Designing a nanobody against TrpR, YerC/YecD

A tryptophan, with its broad double ring, stands out on a mostly helical patch of TrpR, YerC/YecD, a protein from the Microgenomates group. This patch is the target site, and the binder is a nanobody of 118 residues. All structures and binding outcomes here come from computation, and none is an experimental measurement.

Target sequence: MKKTASPYPSASMKELFDAIAEIESKEEAADFFRDLLTIPELTEFANRWQIVKRLVDKQSYEKIAKELKVSTTTVSRVALWLNNGRGGYKAVASRLFSSS

Starting nanobody: QVQLVETGGGLVQAGGSLRLSCATSGFTSSKTLTGWYRQAPGKERELVASIFNNGRLIYADSVKGRFTISRDNAKNTISLEMNSLKPDDTAVYYCNIMSPDDDEGENWGQGTQVTVSS

Numbering runs sequentially along each chain, without an antibody scheme. In the nanobody's first binding loop, CDR1, L33 rests against target S76 and L80. In CDR2, F52 and R56 meet target N83, and I58 lies against target Y61. In CDR3, M98 covers target S76 and R77, and P100 meets target L80 and W81. The framework contributes through Y37 and L47. Each candidate changes nanobody residues in the current lead, which at first is this starting design.

1. What happens with I58W + P100F, which puts aromatic rings into CDR2 and CDR3? Prediction: The candidate underperforms in silico. In the current lead, I58 lies against target Y61 and P100 against target L80 and W81. The rings may be too bulky for these spots, but the altered nanobody cannot be placed reliably, so its contacts are unknown.

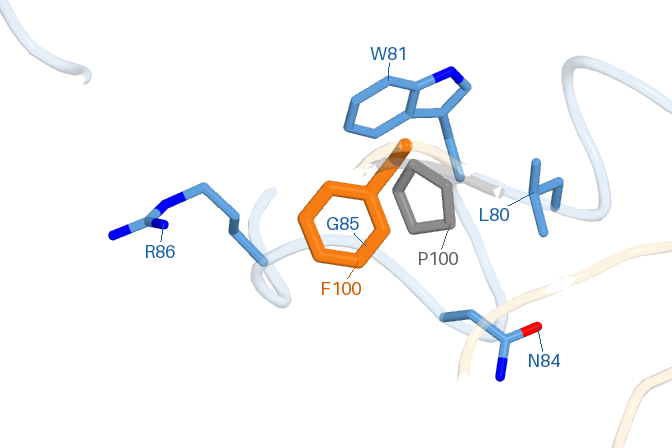
P100F near target L80, W81 and N84, with the old side chain gray, the new one orange and target residues blue. Dashes in these pictures mark polar contacts in a single prediction; the discussion ignores those that don't recur across predictions.

2. How does T32G + I58F, in CDR1 and CDR2, fare? Prediction: Modelled binding is reduced. T32 only grazes target L80 and N84, while I58 sits against target Y61. No dependable arrangement emerges after the changes. Glycine might loosen its loop, or a flat ring might fit less well than branched isoleucine.

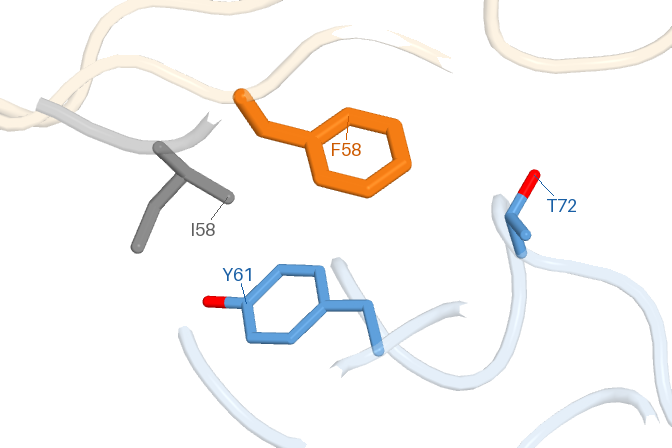
I58F beside target Y61 and T72.

3. What follows from L33P + S99R, a proline in CDR1 and an arginine in CDR3? Prediction: The pair is expected to impair binding. L33 normally covers target S76 and L80, and S99 brushes that same leucine. The new geometry is uncertain, though proline could distort the backbone and arginine could be unwelcome near positively charged target R77.

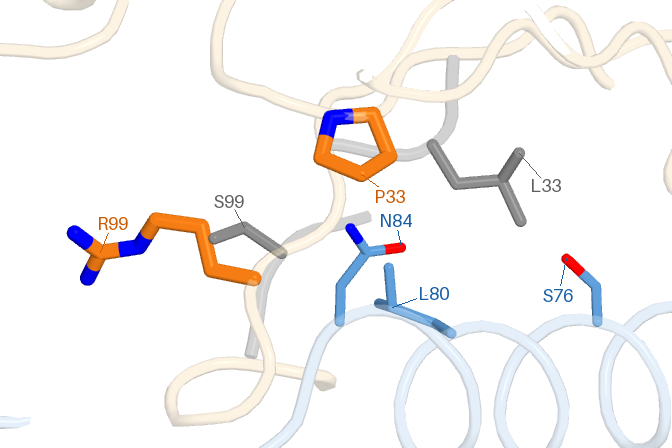
L33P + S99R with target S76, L80 and N84.

4. How does CDR2 respond to F52Y + N53V? Prediction: This version underperforms the current lead in silico. F52 leans on target N83, and N53 just reaches target N84. One change adds a hydroxyl to the ring and the other removes a polar amide. Either could upset the fit against these asparagines, but there is no trustworthy structure to check.

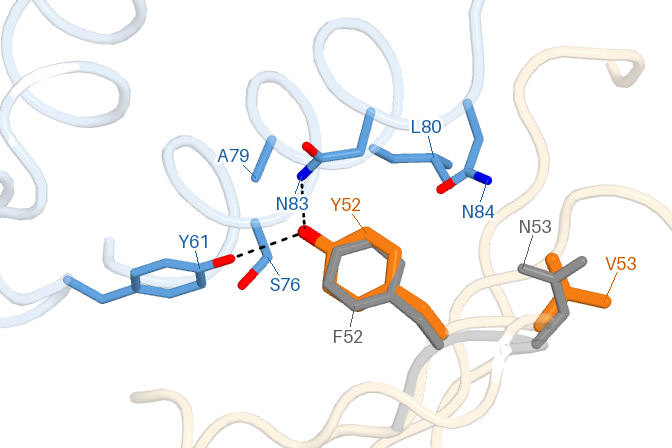
F52Y + N53V facing target A79, N83 and N84.

5. What about smaller CDR2 side chains, with F52P + I58T? Prediction: Computed binding is reduced, so the starting design remains the current lead. The changes remove the ring that meets target N83 and shorten the side chain against target Y61. Lost nonpolar surface is a plausible cause, although the new contacts cannot be assigned.

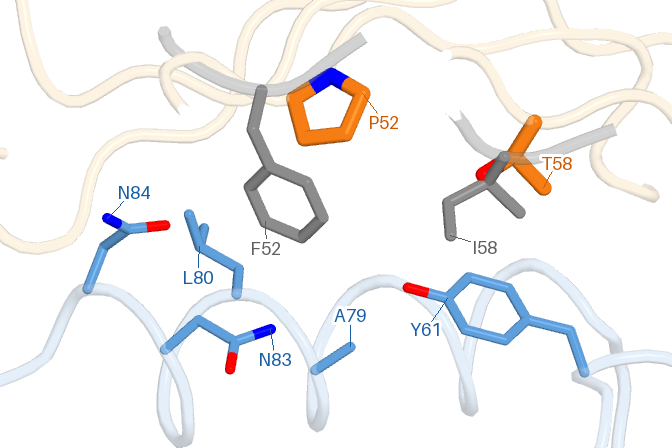
F52P + I58T near target Y61, A79 and N83.

6. What does S29F + E106D do in CDR1 and CDR3? Prediction: Modelled binding is improved, and both changes enter the current lead. E106 has no stable partner, whereas D106 forms a salt bridge with target R77. The charge is the same, so the shorter side chain probably positions it better. Position 29 makes no lasting contact before or after, but nearby K31 gains a backbone hydrogen bond to target N84, so either change may contribute.

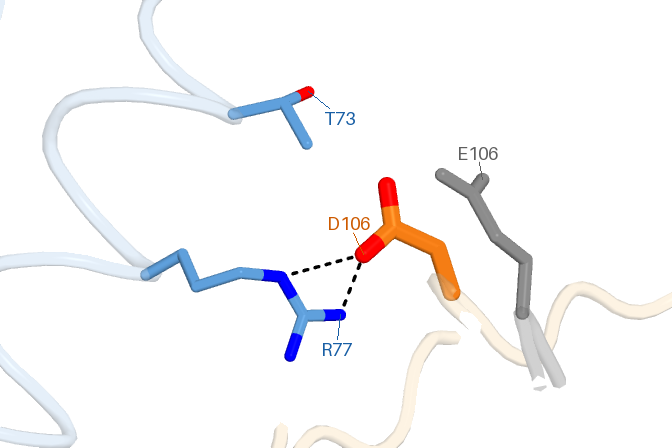
E106D with target T73 and R77.

7. How does the current lead take F52L + I58T in CDR2? Prediction: The candidate underperforms by a wide margin in silico. F52 now spreads across target A79, N83 and N84, and I58 still meets target Y61. Leucine lacks the ring's broad face, and threonine is more polar than isoleucine. Both could weaken packing, though the complex is too uncertain to show it.

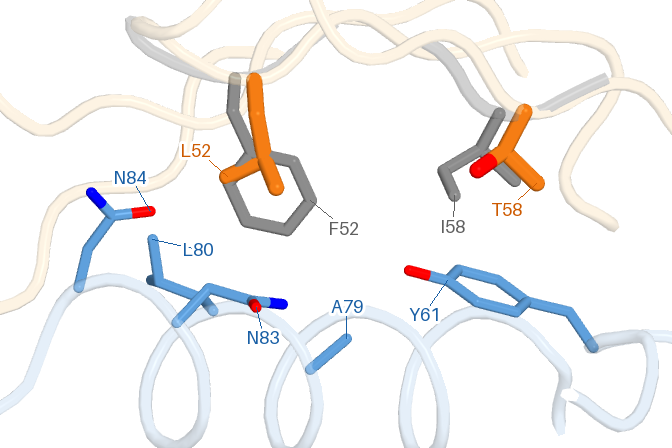
F52L + I58T beside target Y61, A79, N83 and N84.

8. What is the effect of F52A + D102Q, in CDR2 and CDR3? Prediction: Expected binding is sharply reduced. Alanine leaves just a methyl group in place of the ring covering target A79, N83 and N84. Glutamine neutralizes D102, which lightly touches target R77. With no reliable placement, lost packing and lost charge attraction both remain possible reasons.

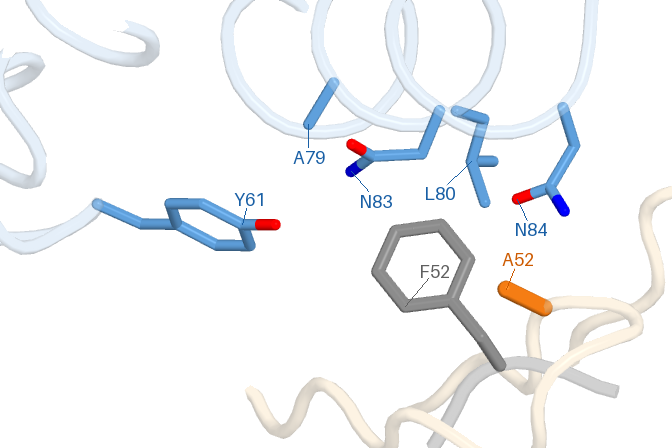
F52A opposite target A79, N83 and N84.

9. What do two CDR3 tyrosines, M98Y + P100Y, bring? Prediction: They are expected to impair binding severely. Flexible M98 lies along target T73, S76 and R77, and compact P100 sits against target L80 and W81. Rigid rings may crowd this helix face, but their positions cannot be established.

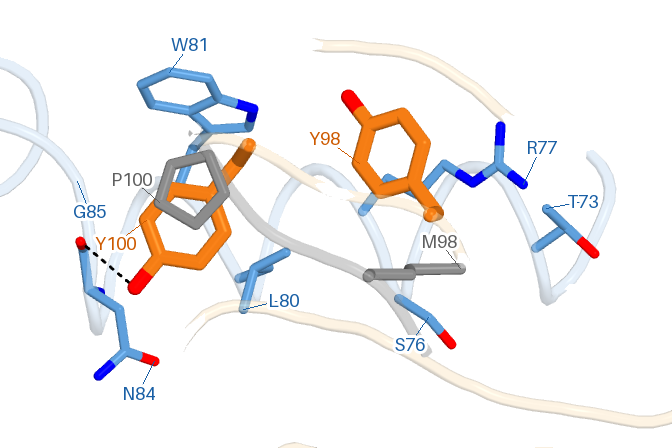
M98Y + P100Y along target T73, S76, R77, L80 and W81.

10. Where does K31S + E104W, in CDR1 and CDR3, leave the design? Prediction: It underperforms in silico. The backbone hydrogen bond from K31 to target N84 gives way to glancing contact between S31 and target L80 and N84. Serine has the same backbone atoms, which suggests a shift in the loop. W104 finds no lasting partner, whereas E104 brushes the oppositely charged target K3.

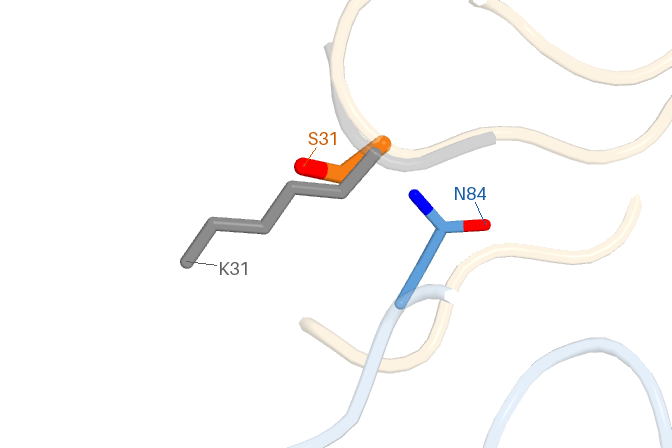
K31S next to target N84.

11. How does F52Y + D103S, spanning CDR2 and CDR3, compare? Prediction: Modelled binding is greatly reduced. D103 has no regular contact to lose, while F52 covers target A79, N83 and N84. That casts suspicion on the added hydroxyl, but the new arrangement is unresolved and an indirect effect of serine is possible.

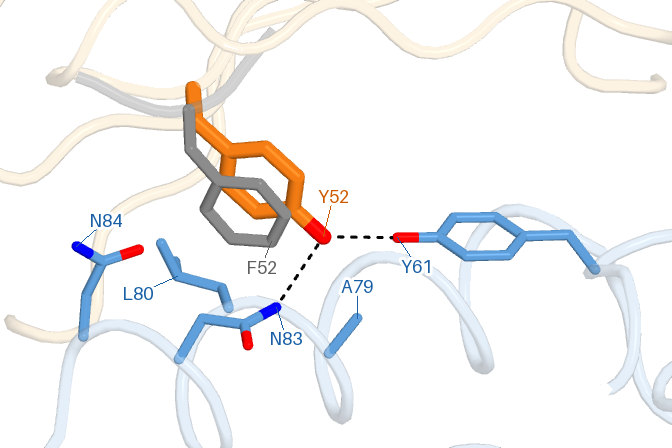
F52Y with target A79, N83 and N84.

12. And if the tyrosine has a different CDR3 partner, as in F52Y + G105D? Prediction: The candidate underperforms heavily in silico. Besides altering the ring against target A79, N83 and N84, it replaces a glycine whose backbone hydrogen bonds to target R77. No clear binding geometry results. Tyrosine now accompanies a loss with three different partners, which suggests a poor fit without isolating it.

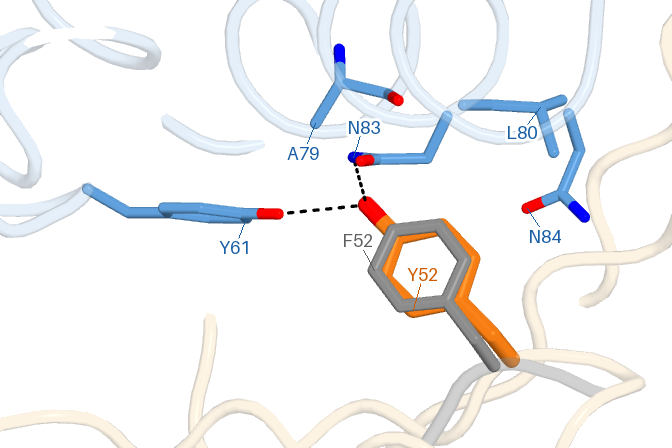
F52Y amid target Y61, A79, L80, N83 and N84.

13. What comes of the conservative pair L33V + D106E, in CDR1 and CDR3? Prediction: Computed binding is strongly reduced. L33 reaches target S76 and L80, and D106 holds the salt bridge to target R77. The new contacts are undetermined, but valine may fall short of the helix, and glutamate makes no such bridge in the starting design.

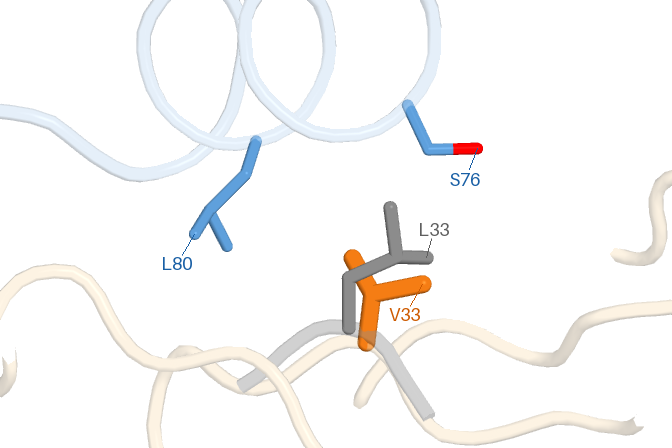
L33V beside target S76 and L80.

14. What of L33F + I58L, which keeps both loop positions hydrophobic? Prediction: The pair is expected to impair binding greatly. L33 fits against target S76 and L80, and I58 against target Y61, while their replacements cannot be located with confidence. Hydrophobicity alone seems insufficient, with size or branching probably mattering at one or both sites.

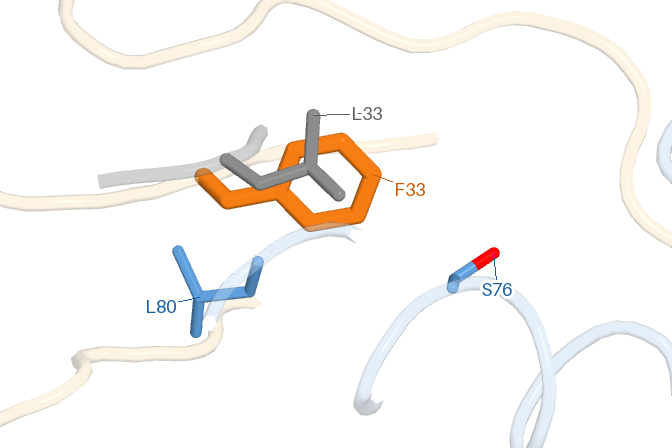
L33F beside target S76 and L80.

15. How does CDR3 handle S99K + E104I? Prediction: Modelled binding is reduced. S99 skims target R77 and L80, but K99 keeps only the touch on the leucine. I104 gives up the faint contact with target K3, and K31 loses its backbone hydrogen bond to target N84. A less negative loop may be a poorer match for the target's nearby positive charges.

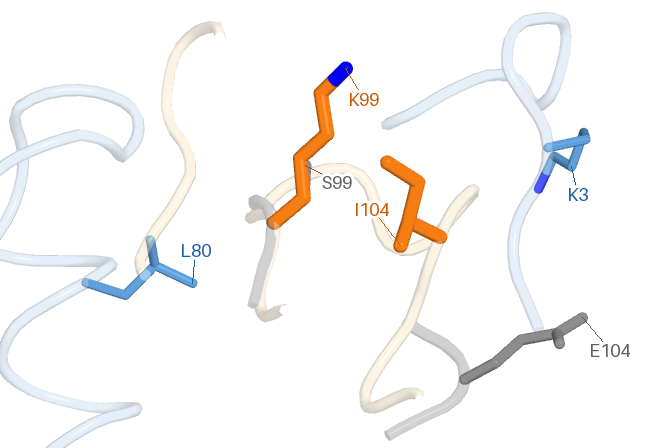
S99K + E104I with target K3 and L80.

16. What results from T34M + P100V, in CDR1 and CDR3? Prediction: The candidate outperforms in silico and becomes the current lead. V100 keeps proline's contacts with target L80 and W81 and also reaches target N84, so a small branched side chain appears to suit this spot. Position 34 has no steady contact in either form. The gain comes even though K31 and N53 lose their hydrogen bonds to target N84.

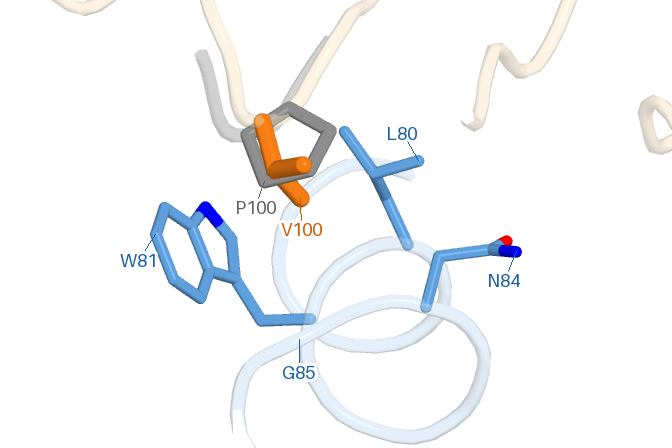
P100V near target L80, W81 and N84.

17. What difference does S30T + D101E make, adding a carbon each in CDR1 and CDR3? Prediction: Computed binding is improved, and both changes are kept. Neither position engages the target consistently before or after, so direct contacts do not explain the result. Elsewhere, N53 regains its hydrogen bond to target N84, while framework E46 comes near the similarly charged target E62. A subtle repositioning may be involved.

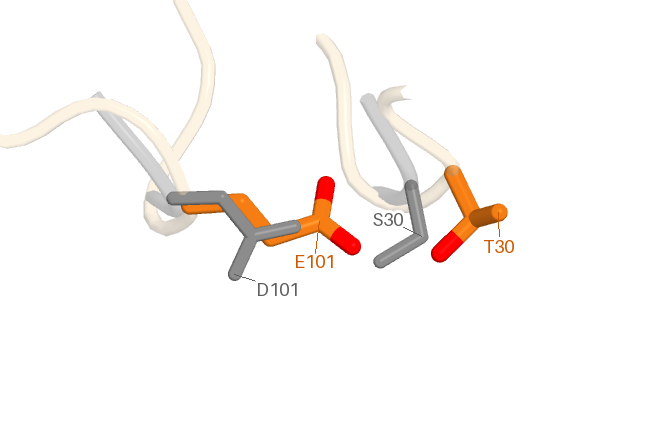
S30T + D101E, with no target residue near enough to draw.

18. How does T32F + R56E, a CDR1 ring and a CDR2 charge reversal, turn out? Prediction: It is expected to improve binding, and the current lead takes both changes. F32 only grazes target L80 and N84, as T32 does. E56 loses the hydrogen bond that R56 makes to target N83, and L33 no longer rests on target L80. These contacts leave the gain unexplained.

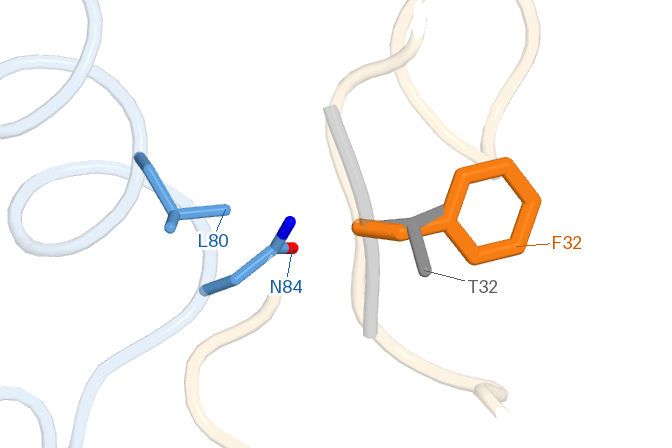
T32F alongside target L80 and N84.

19. What happens in CDR3 with E104I + D106Y? Prediction: The candidate underperforms in silico and is set aside. Y106 lies against target R77 and hydrogen bonds to it, replacing the salt bridge of D106. I104 brushes target K3, where E104 now has no steady contact. Neutral contacts probably do not make up for the lost charge attraction, though the two changes are not separated.

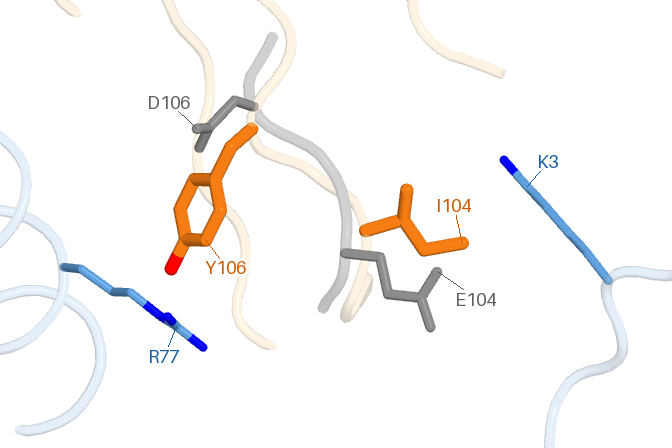
E104I + D106Y with target K3 and R77.

The best design overall is candidate 18, carrying S29F + S30T + T32F + T34M + R56E + P100V + D101E + E106D. It far outperforms the starting nanobody in silico, and its predicted interface is moderately confident.

Final nanobody: QVQLVETGGGLVQAGGSLRLSCATSGFTFTKFLMGWYRQAPGKERELVASIFNNGELIYADSVKGRFTISRDNAKNTISLEMNSLKPDDTAVYYCNIMSVEDDEGDNWGQGTQVTVSS

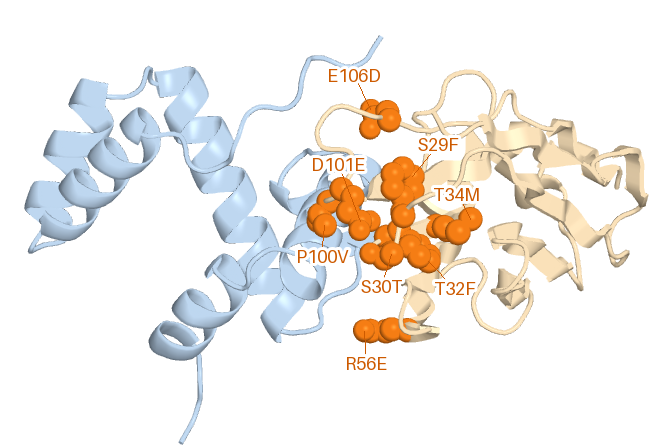
The whole final complex, with the target pale blue, the nanobody pale orange and side chains that differ from the start as orange spheres.

Against this target, the predictions favor closely fitted nonpolar side chains together with a well-placed negative charge. On the nanobody, that means phenylalanine at 52 against target A79 and N83, isoleucine at 58 against target Y61, leucine at 33 against target S76, and flexible methionine at 98 along target T73, S76 and R77. Compact valine at 100 suits target L80, W81 and N84, while short, acidic aspartate at 106 pairs with target R77. K31 and N53 also meet target N84. Framework Y37 contacts target T73 and S76, and L47 contacts target Y61 and T72, although no candidate tests either position.

The predictions argue against replacing F52, even with tyrosine, against reshaping L33 or I58, and against placing aromatic rings at 98 and 100. Candidates that remove negative charge from CDR3 also consistently underperform. Because every change comes paired with another, these preferences are inferences. Together they favor preserving the central packing and the salt bridge while exploring peripheral loop positions, where even a lost hydrogen bond can accompany better predicted binding.